The target is the ribosomal silencing factor RsfS from Helicobacter.

Target sequence: MQENRQEAIEVICQIIEDKKGEDIEIFNLKDTDYFVDFVVIATALIDRHAMALLEELKKQLKAKGESFFHIDEENPDWIVIDLGDIIVHLFTENQRKKFNLEEFLQKLLQEKERKDKNV

Starting binder sequence: NKKKKRMEKFEKSKEKNIEYFEELESNIDQLYMVVKIMRQILYYVNDEELEKELEKIEKKIKKQ

The predicted pose of the binder on its target:
């Protein structure tokens, strides 16, 4: 079951790539203080493209046995797909730059690295 | 299961997570980001302290 998390992340990234999502970043937050183990961030071209990415992710991940905690698709310029231990964020480019979630997550990882070095 | 694991991970580091969110409250865009993240937590974690923090942030947004 735990090994399926790496497989699930690979499937998520492959789906996003196949459907022309861009700038995929993966954050392993397992040893940080964050509330989920993994975050995947990708860029969609426009709202309709973000919705198409979401629908393909739902279809293929459900077929592989994933269940969904919650999907926030109210605003297609920022979709949040919660699998429980993995959260996928789909942004349009402007929204990705505006909120800069990567910077926040990078700070969490930098704090993790500093703690590991000092211990 | 996954729900219990989510709860345990949040509870282990609750103060630190709230600290992270408080540091993000420097502008309105970051406040919206924090609200969206907190709502993801609260769908499956019942935590009064986090709910109170979310309410504070929503008040700040409303005053904008």
């Amino acid at each position: 079951m735990q090994e399926n998390r790496q497989e699930a992340i690979e499937v998520i990234c492959q789906i996003i790539e196949d459907k022309k999502g861009e700038d995929i970043e993966i954050f392993n937050l397992k040893d940080t203080d964050y509330f989920v183990d993994f975050v995947v961030i990708a860029t969609a071209l426009i709202d309709r493209h973000a919705m198409a990415l979401l629908e393909e992710l739902k279809k293929q991940l459900k077929a592989k046995g994933e269940s969904f905690f919650h999907i926030d698709e109210e605003n297609p310029d920022w979709i949040v797909i919660d699998l429980g231990d993995i959260i996928v964020h789909l942004f349009t480019e402007n929204q990705r730059k505006k909120f800069n979630l990567e910077e926040f997550l990078q700070k969490l990882l930098q704090e993790k690295e500093r703690k590991d070095k000092n211990v | 299961n996954k729900k219990k694991k989510r709860m345990e991970k949040f509870e282990k580091s609750k103060e630190k997570n709230i600290e992270y969110f408080e540091e993000l409250e420097s502008n309105i865009d970051q406040l919206y980001m924090v609200v969206k993240i907190m709502r993801q937590i609260l769908y499956y974690v019942n935590d009064e302290e986090l709910e109170k923090e979310l309410e504070k942030i929503e008040k700040k947004i409303k005053k904008q």

All structures and binding effects described here are computed predictions, not measurements.

## Design 1: L24A, M33Y

Binder L24 rests against target F104, and binder M33 sits among target W78, F99 and L101. Swapping them for alanine and tyrosine, respectively, is predicted to diminish binding. The binder cannot be placed reliably, so contacts do not explain the loss, and the starting binder remains the parent sequence.

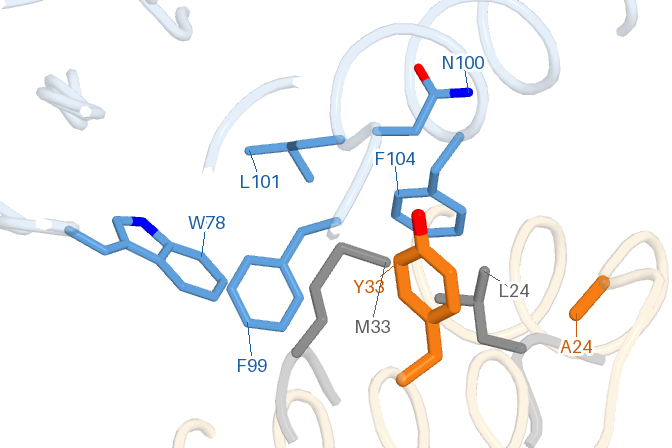
M33Y and L24A overlaid on the parent pose, with old side chains gray, new ones orange and target W78, F99, L101 and F104 blue. Throughout, dashed lines are the polar contacts of just the one model drawn; some don't hold up in repeat predictions, and the text doesn't count them.

## Design 2: N17Y, L24E

Binder N17 hydrogen-bonds to the backbone of target D33, while L24 touches target F104 from the binder's loop. With both swaps, the modelled interaction gets stronger. Y17 keeps the bond and reaches target Y34, F35 and F104, whereas E24 has no lasting partner. The added aromatic contact may help, though neither swap is tested alone. Both enter the parent sequence.

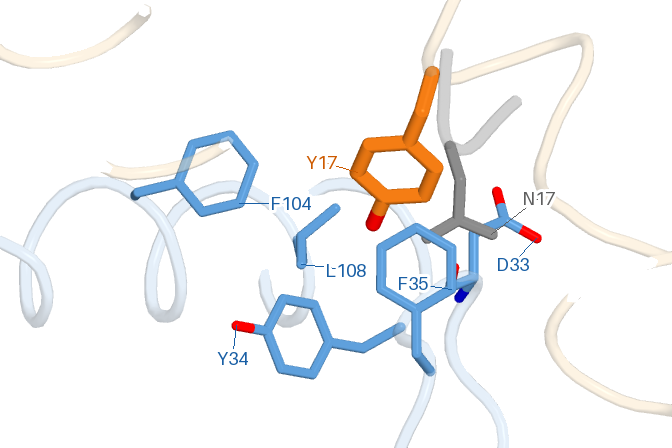
N17Y beside target D33, Y34, F35 and F104.

## Design 3: R6Y

Binder R6 forms a salt bridge with target D82, bonds to the target's G84 backbone and touches its F69. Tyrosine here is predicted to be deleterious. No dependable pose emerges, but a neutral ring cannot replace the charge pair, which may account for the loss.

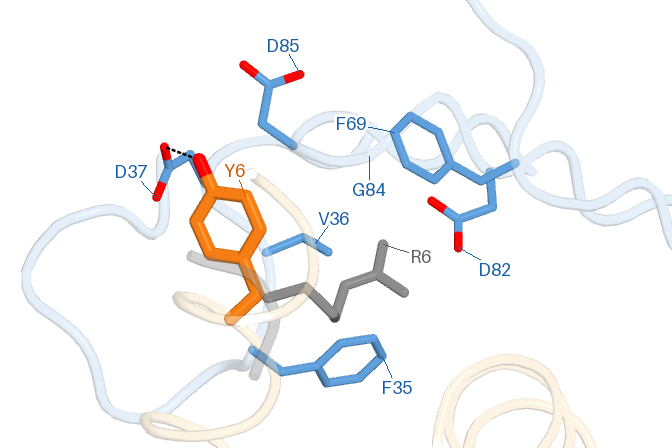
R6Y near target F69, D82 and G84.

## Design 4: K2R, K5R, I41K

Binder K2 pairs with target E66 and contacts target F69 and L83. Binder K5 pairs with target D37, and I41 lies against target F35. The design with all three swaps is predicted to bind more weakly. R2 trades those partners for target D85, binder R5 only grazes D37, and K41 adds a salt bridge to target D82. The lost contacts, or a charge beside nonpolar F35, may outweigh the new pairs.

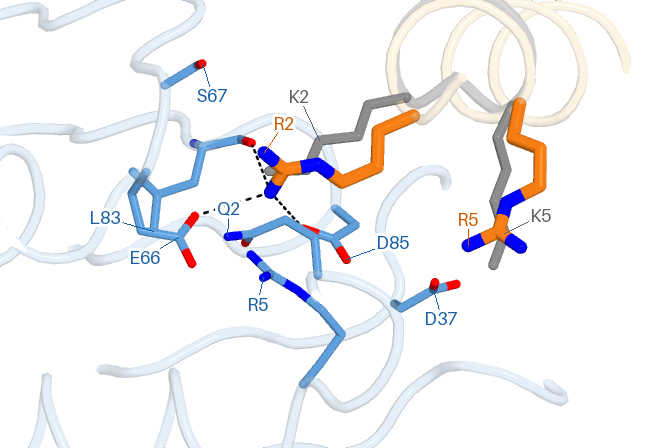
K2R and K5R with target D37, E66, L83 and D85.

## Design 5: M33E, Q40H

Binder M33 nestles among target W78, F99, L101 and F104, while Q40 meets target H70, V80 and D82. The modelled interaction gets much weaker after these swaps, and the binder's position becomes uncertain. Placing a carboxylate in a hydrophobic patch is a plausible cost, although the histidine could contribute.

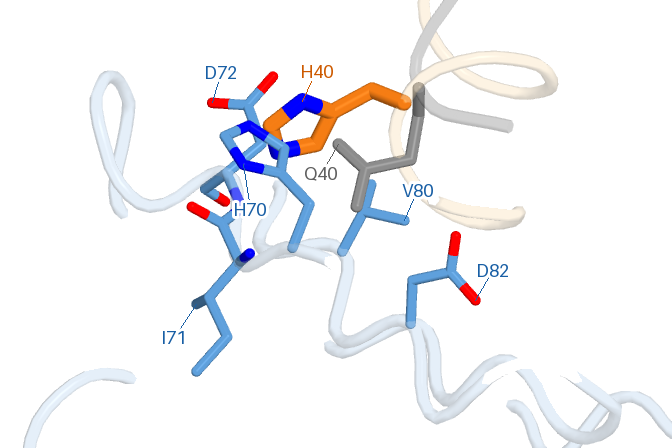
Q40H overlaid on the parent pose near target H70, V80 and D82.

## Design 6: K5R

This swap alters only binder K5, the salt-bridge partner of target D37. It is predicted to be neutral. Arginine makes the same bridge, suggesting that either positive side chain serves. The parent sequence keeps lysine.

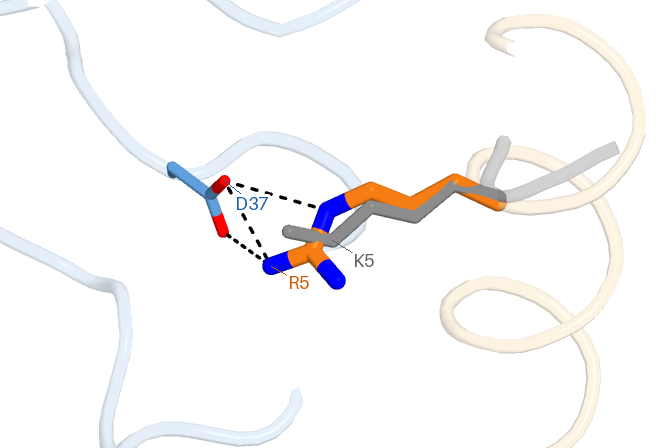
K5R next to target D37.

## Design 7: E11K, K16S, Y17L

Binder E11 has no regular target partner. K16 pairs with target D33 but lies near the like charge of target K115, and Y17 contacts target D33, Y34, F35 and F104. Together the swaps are predicted to boost binding greatly.

S16 hydrogen-bonds to target D33, L17 keeps only target F35, and K11 stays out of contact. Elsewhere, binder S13 shifts its bond from D33's backbone to its side chain, and Y20 gains target L108 and E111. Relief of charge repulsion and a better fit around D33 are plausible reasons, but the credit cannot be divided. All three swaps carry forward.

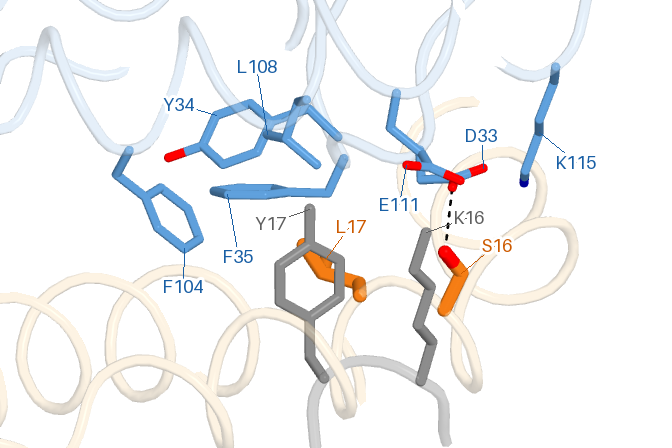
Y17L and K16S with target D33, Y34, F35, F104 and K115.

## Design 8: K5R, Y20A, Y43R, Y44V

Binder K5 now lacks a steady partner. Y20 touches target F104, L108 and E111, Y43 touches target H70, and Y44 contacts target F69. The four swaps are predicted to be beneficial as a set and join the parent sequence.

A20 retains target F104 and R43 retains target H70, while binder R5 and V44 make no persistent contact. Binder K2 and K9 pick up contacts with target loops. The contacts do not clearly explain the gain, but these three tyrosines appear dispensable.

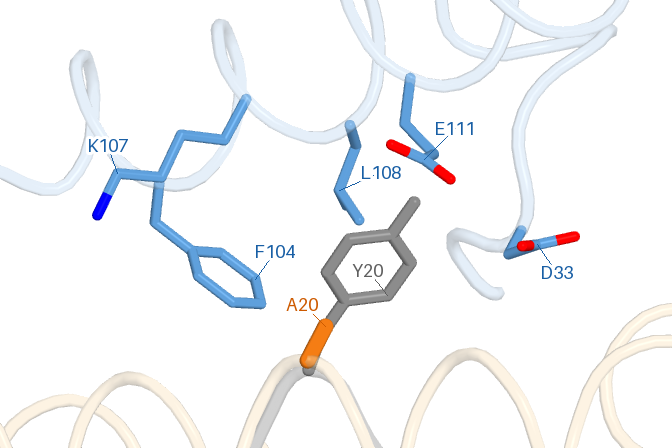
Y20A facing target F104, L108 and E111.

## Design 9: R6L, F10P, I41F

Binder R6 bonds to target D82 and G84, F10 brushes target F35, and I41 rests on that same ring. This design is predicted to bind far more weakly, and it yields no trustworthy pose. Leucine cannot form the salt bridge, and proline may disrupt the first helix, so several causes are possible.

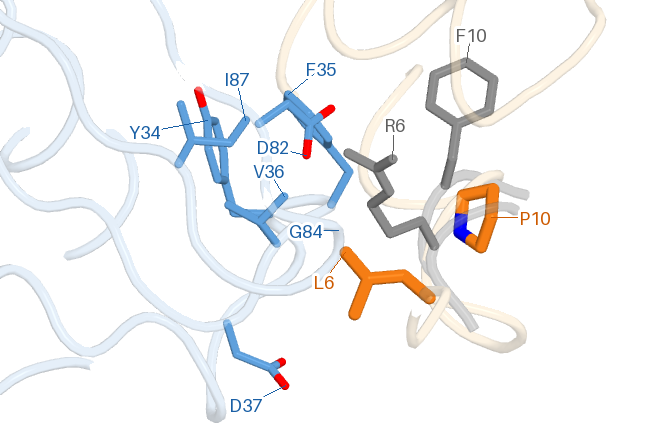
R6L and F10P near target F35, D82 and G84.

## Design 10: R6Y, F10L, Q30N, Y32L

In the parent sequence, R6 pairs with target D82 and F10 skims target F35. Q30 bonds to the backbone of target K98 and F99, and Y32 leans on target W78 and F99. The swaps are predicted to diminish binding sharply. The binding geometry is unresolved, but R6Y is a suspect because it is unfavorable alone in design 3.

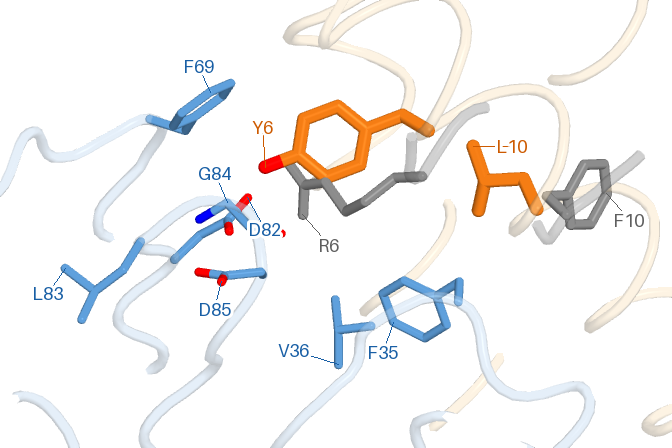
R6Y and F10L beside target F35, F69, D82 and G84.

## Design 11: L17M, A20L, Q30G, I37V

Binder L17 lightly contacts target D33, Y34 and F104, and A20 touches F104. Q30 bonds to the target backbone at K98 and F99, while I37 meets target Y34 and F104. With these swaps, the modelled interaction gets far weaker.

M17 and L20 keep their predecessors' partners, V37 contacts target F35 instead, and G30 loses the backbone bonds. That loss, along with the poorer helix-forming tendency of glycine and valine, may loosen the second helix.

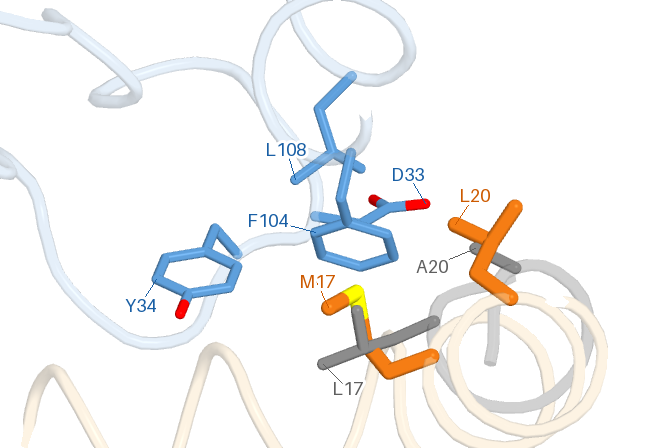
L17M and A20L against target D33, Y34, F104 and L108.

## Design 12: R6W, I37Q, Q40K, R43K

Binder R6 bridges to target D82, I37 touches target Y34 and F104, Q40 touches target F35 and V80, and R43 lies on target H70. Replacing all four is predicted to be strongly deleterious. The pose is too uncertain to interpret, though losing the salt bridge and making position 37 polar could both be costly.

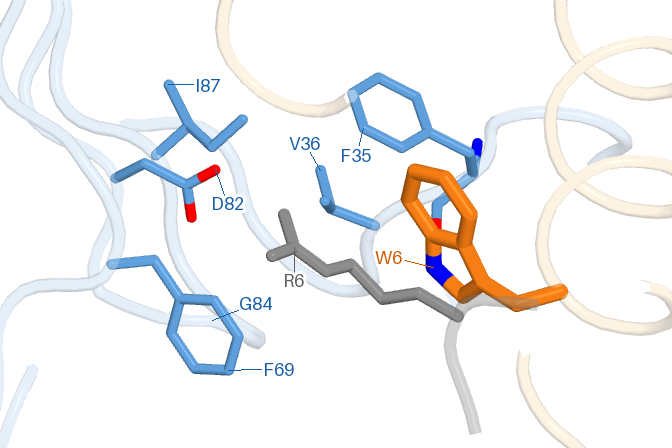
R6W overlaid on the parent pose near target F35, F69 and D82.

## Design 13: M33L, K36N

Binder M33 occupies the patch formed by target W78, F99, L101 and F104. One turn along, K36 pairs with target D72 and lies against W78. The resulting design is predicted to bind much more weakly.

The binder shifts, putting L33 against target F104 and K107 and N36 against target F99. Both positions lose W78, and the salt bridges to target D72 and, from binder K2, to target E66 disappear. The two long, flexible side chains may together hold the binder in register.

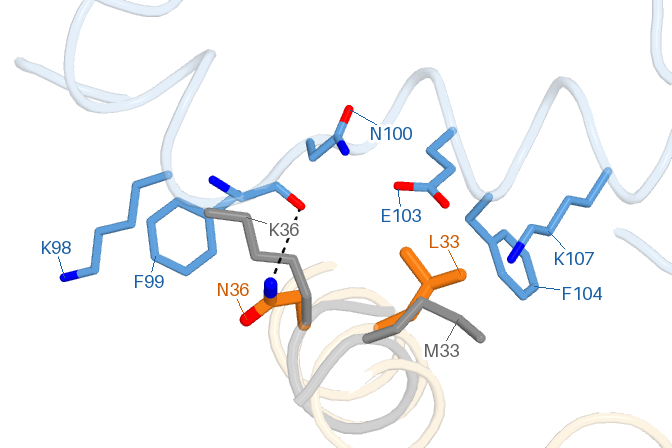
M33L and K36N near target F99, F104 and K107, with the parent binder overlaid on the new pose.

## Design 14: R6Y, M7K, E24L, M33F

Binder R6 pairs with target D82, and M7 has no stable contact. E24 now touches target F104 and pairs with target K107, while M33 fills the patch by target W78. This combination is predicted to diminish binding severely.

Y6 hydrogen-bonds to target D82 and L24 keeps target F104, but both salt bridges are gone. F33 misses target F99, and K7 finds no partner. Nonpolar contact apparently fails to make up for the lost charge pairs, though no swap is isolated.

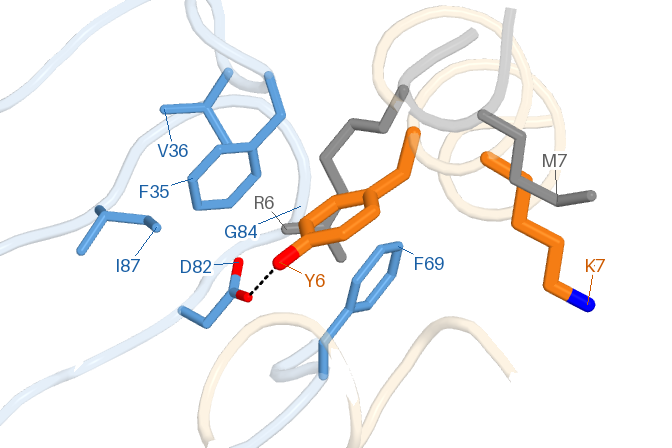
R6Y and M7K with target F35, F69, D82 and G84.

## Design 15: R6Y

This single swap returns on the updated parent sequence, where R6 touches target F35 and V36 and bonds to target D82 and G84. The modelled interaction gets much weaker, leaving no well-defined pose. Arginine's charge and hydrogen bonds probably anchor this end of the binder. R6Y could therefore suffice to explain designs 10 and 14, leaving their other swaps unjudged.

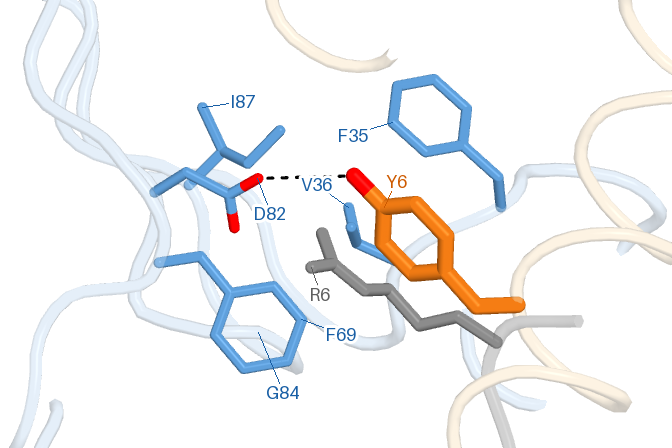
R6Y among target F35, V36, D82 and G84.

## Design 16: R5F, S13N, M33Y, K36N

Binder R5 has no consistent partner, S13 bonds to target D33, M33 sits by target W78 and F99, and K36 pairs with target D72. These swaps are predicted to be highly deleterious. No reliable contacts are available, but the result echoes design 13, which also replaces both M33 and K36.

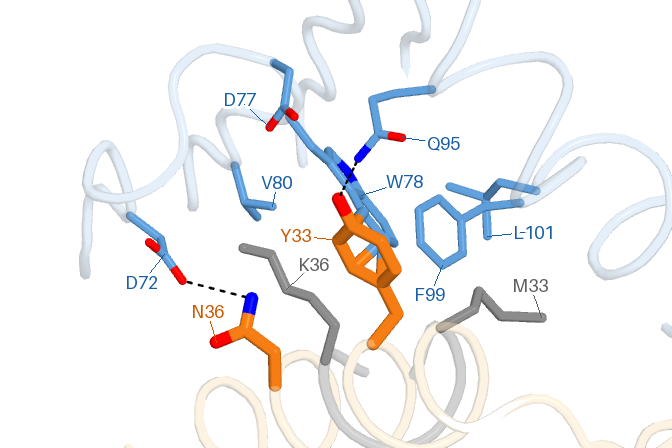
M33Y and K36N overlaid on the parent pose by target D72, W78, F99 and L101.

## Design 17: Q40T

Binder Q40 lies against target F35 and V80. With threonine there, the design is predicted to bind more tightly, and it becomes the parent sequence. T40 keeps only F35, while binder K2 gains hydrogen bonds to target S67 and K9 gains one to the target's T32 backbone, each giving up other contacts. A shorter side chain may let the helices settle better around F35, although the local contacts alone do not explain the gain.

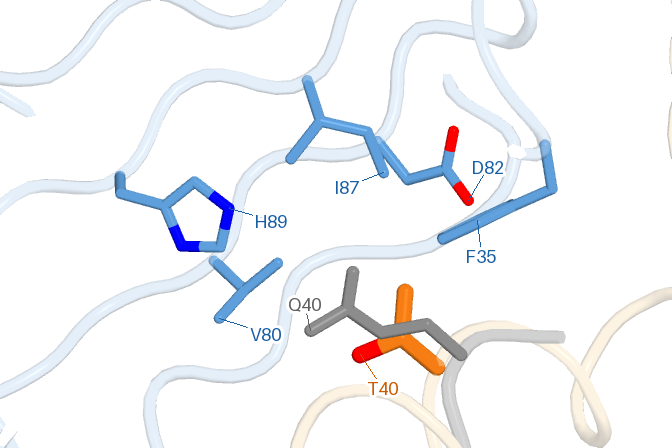
Q40T beside target F35, V80 and D82.

## Design 18: K2R, D29P, I41P

Binder K2 engages target E66, S67, F69 and L83, D29 pairs with target K98, and I41 touches target F35. The three swaps are predicted to diminish binding greatly. R2 and P29 lose the salt bridges, P41 leaves F35, and binder K9 loses bonds to the target backbone. The prolines may also distort the second helix. None of these swaps is kept.

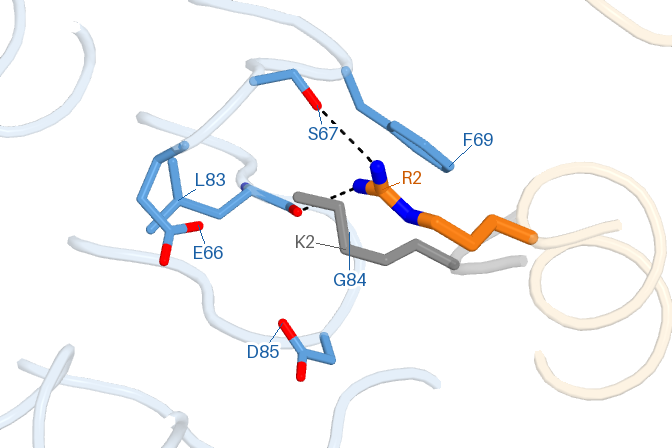
K2R near target E66, S67, F69 and L83.

## What the predictions favor

The best binder is design 17, which is predicted to bind far more tightly than the start. It carries K5R, E11K, K16S, N17L, Y20A, L24E, Q40T, Y43R and Y44V.

Final binder sequence: NKKKRRMEKFKKSKESLIEAFEEEESNIDQLYMVVKIMRTILRVVNDEELEKELEKIEKKIKKQ

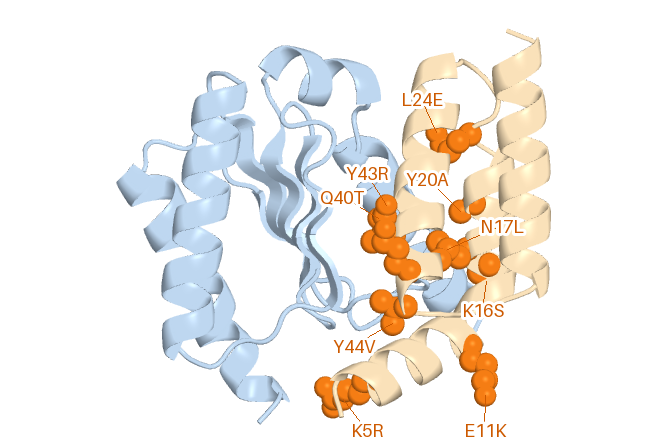
The final complex, with the target pale blue, the binder pale orange and side chains that differ from the start as orange spheres.

The predictions favor nonpolar side chains over the target's aromatic residues. Binder F10, L17, I37 and I41 surround target F35, joined by a compact threonine at position 40, which does better than glutamine in a direct comparison. Flexible M33 spans target W78, F99, L101 and F104. Every design that replaces it fares worse, though always with other swaps present.

Around this core, the predictions favor complementary charges and hydrogen bonds. The clearest case is binder R6 against target D82 and the G84 backbone. With less direct support, they favor K2 by target E66, K36 by target D72, and acidic residues at binder positions 24 and 29 by target K107 and K98. Binder K9 donates hydrogen bonds to the target loop between L29 and Y34, and a small polar residue at position 16 appears to suit target D33. Position 5 accepts lysine or arginine, and positions 20, 43 and 44 need no aromatic ring.

The predictions argue most firmly against trading R6 for an uncharged side chain such as tyrosine. On the evidence of combined swaps, they also disfavor charged or polar residues at binder positions 33, 37 and 41, arginine at position 2, shortening Q30 or K36, and proline or glycine within the helices.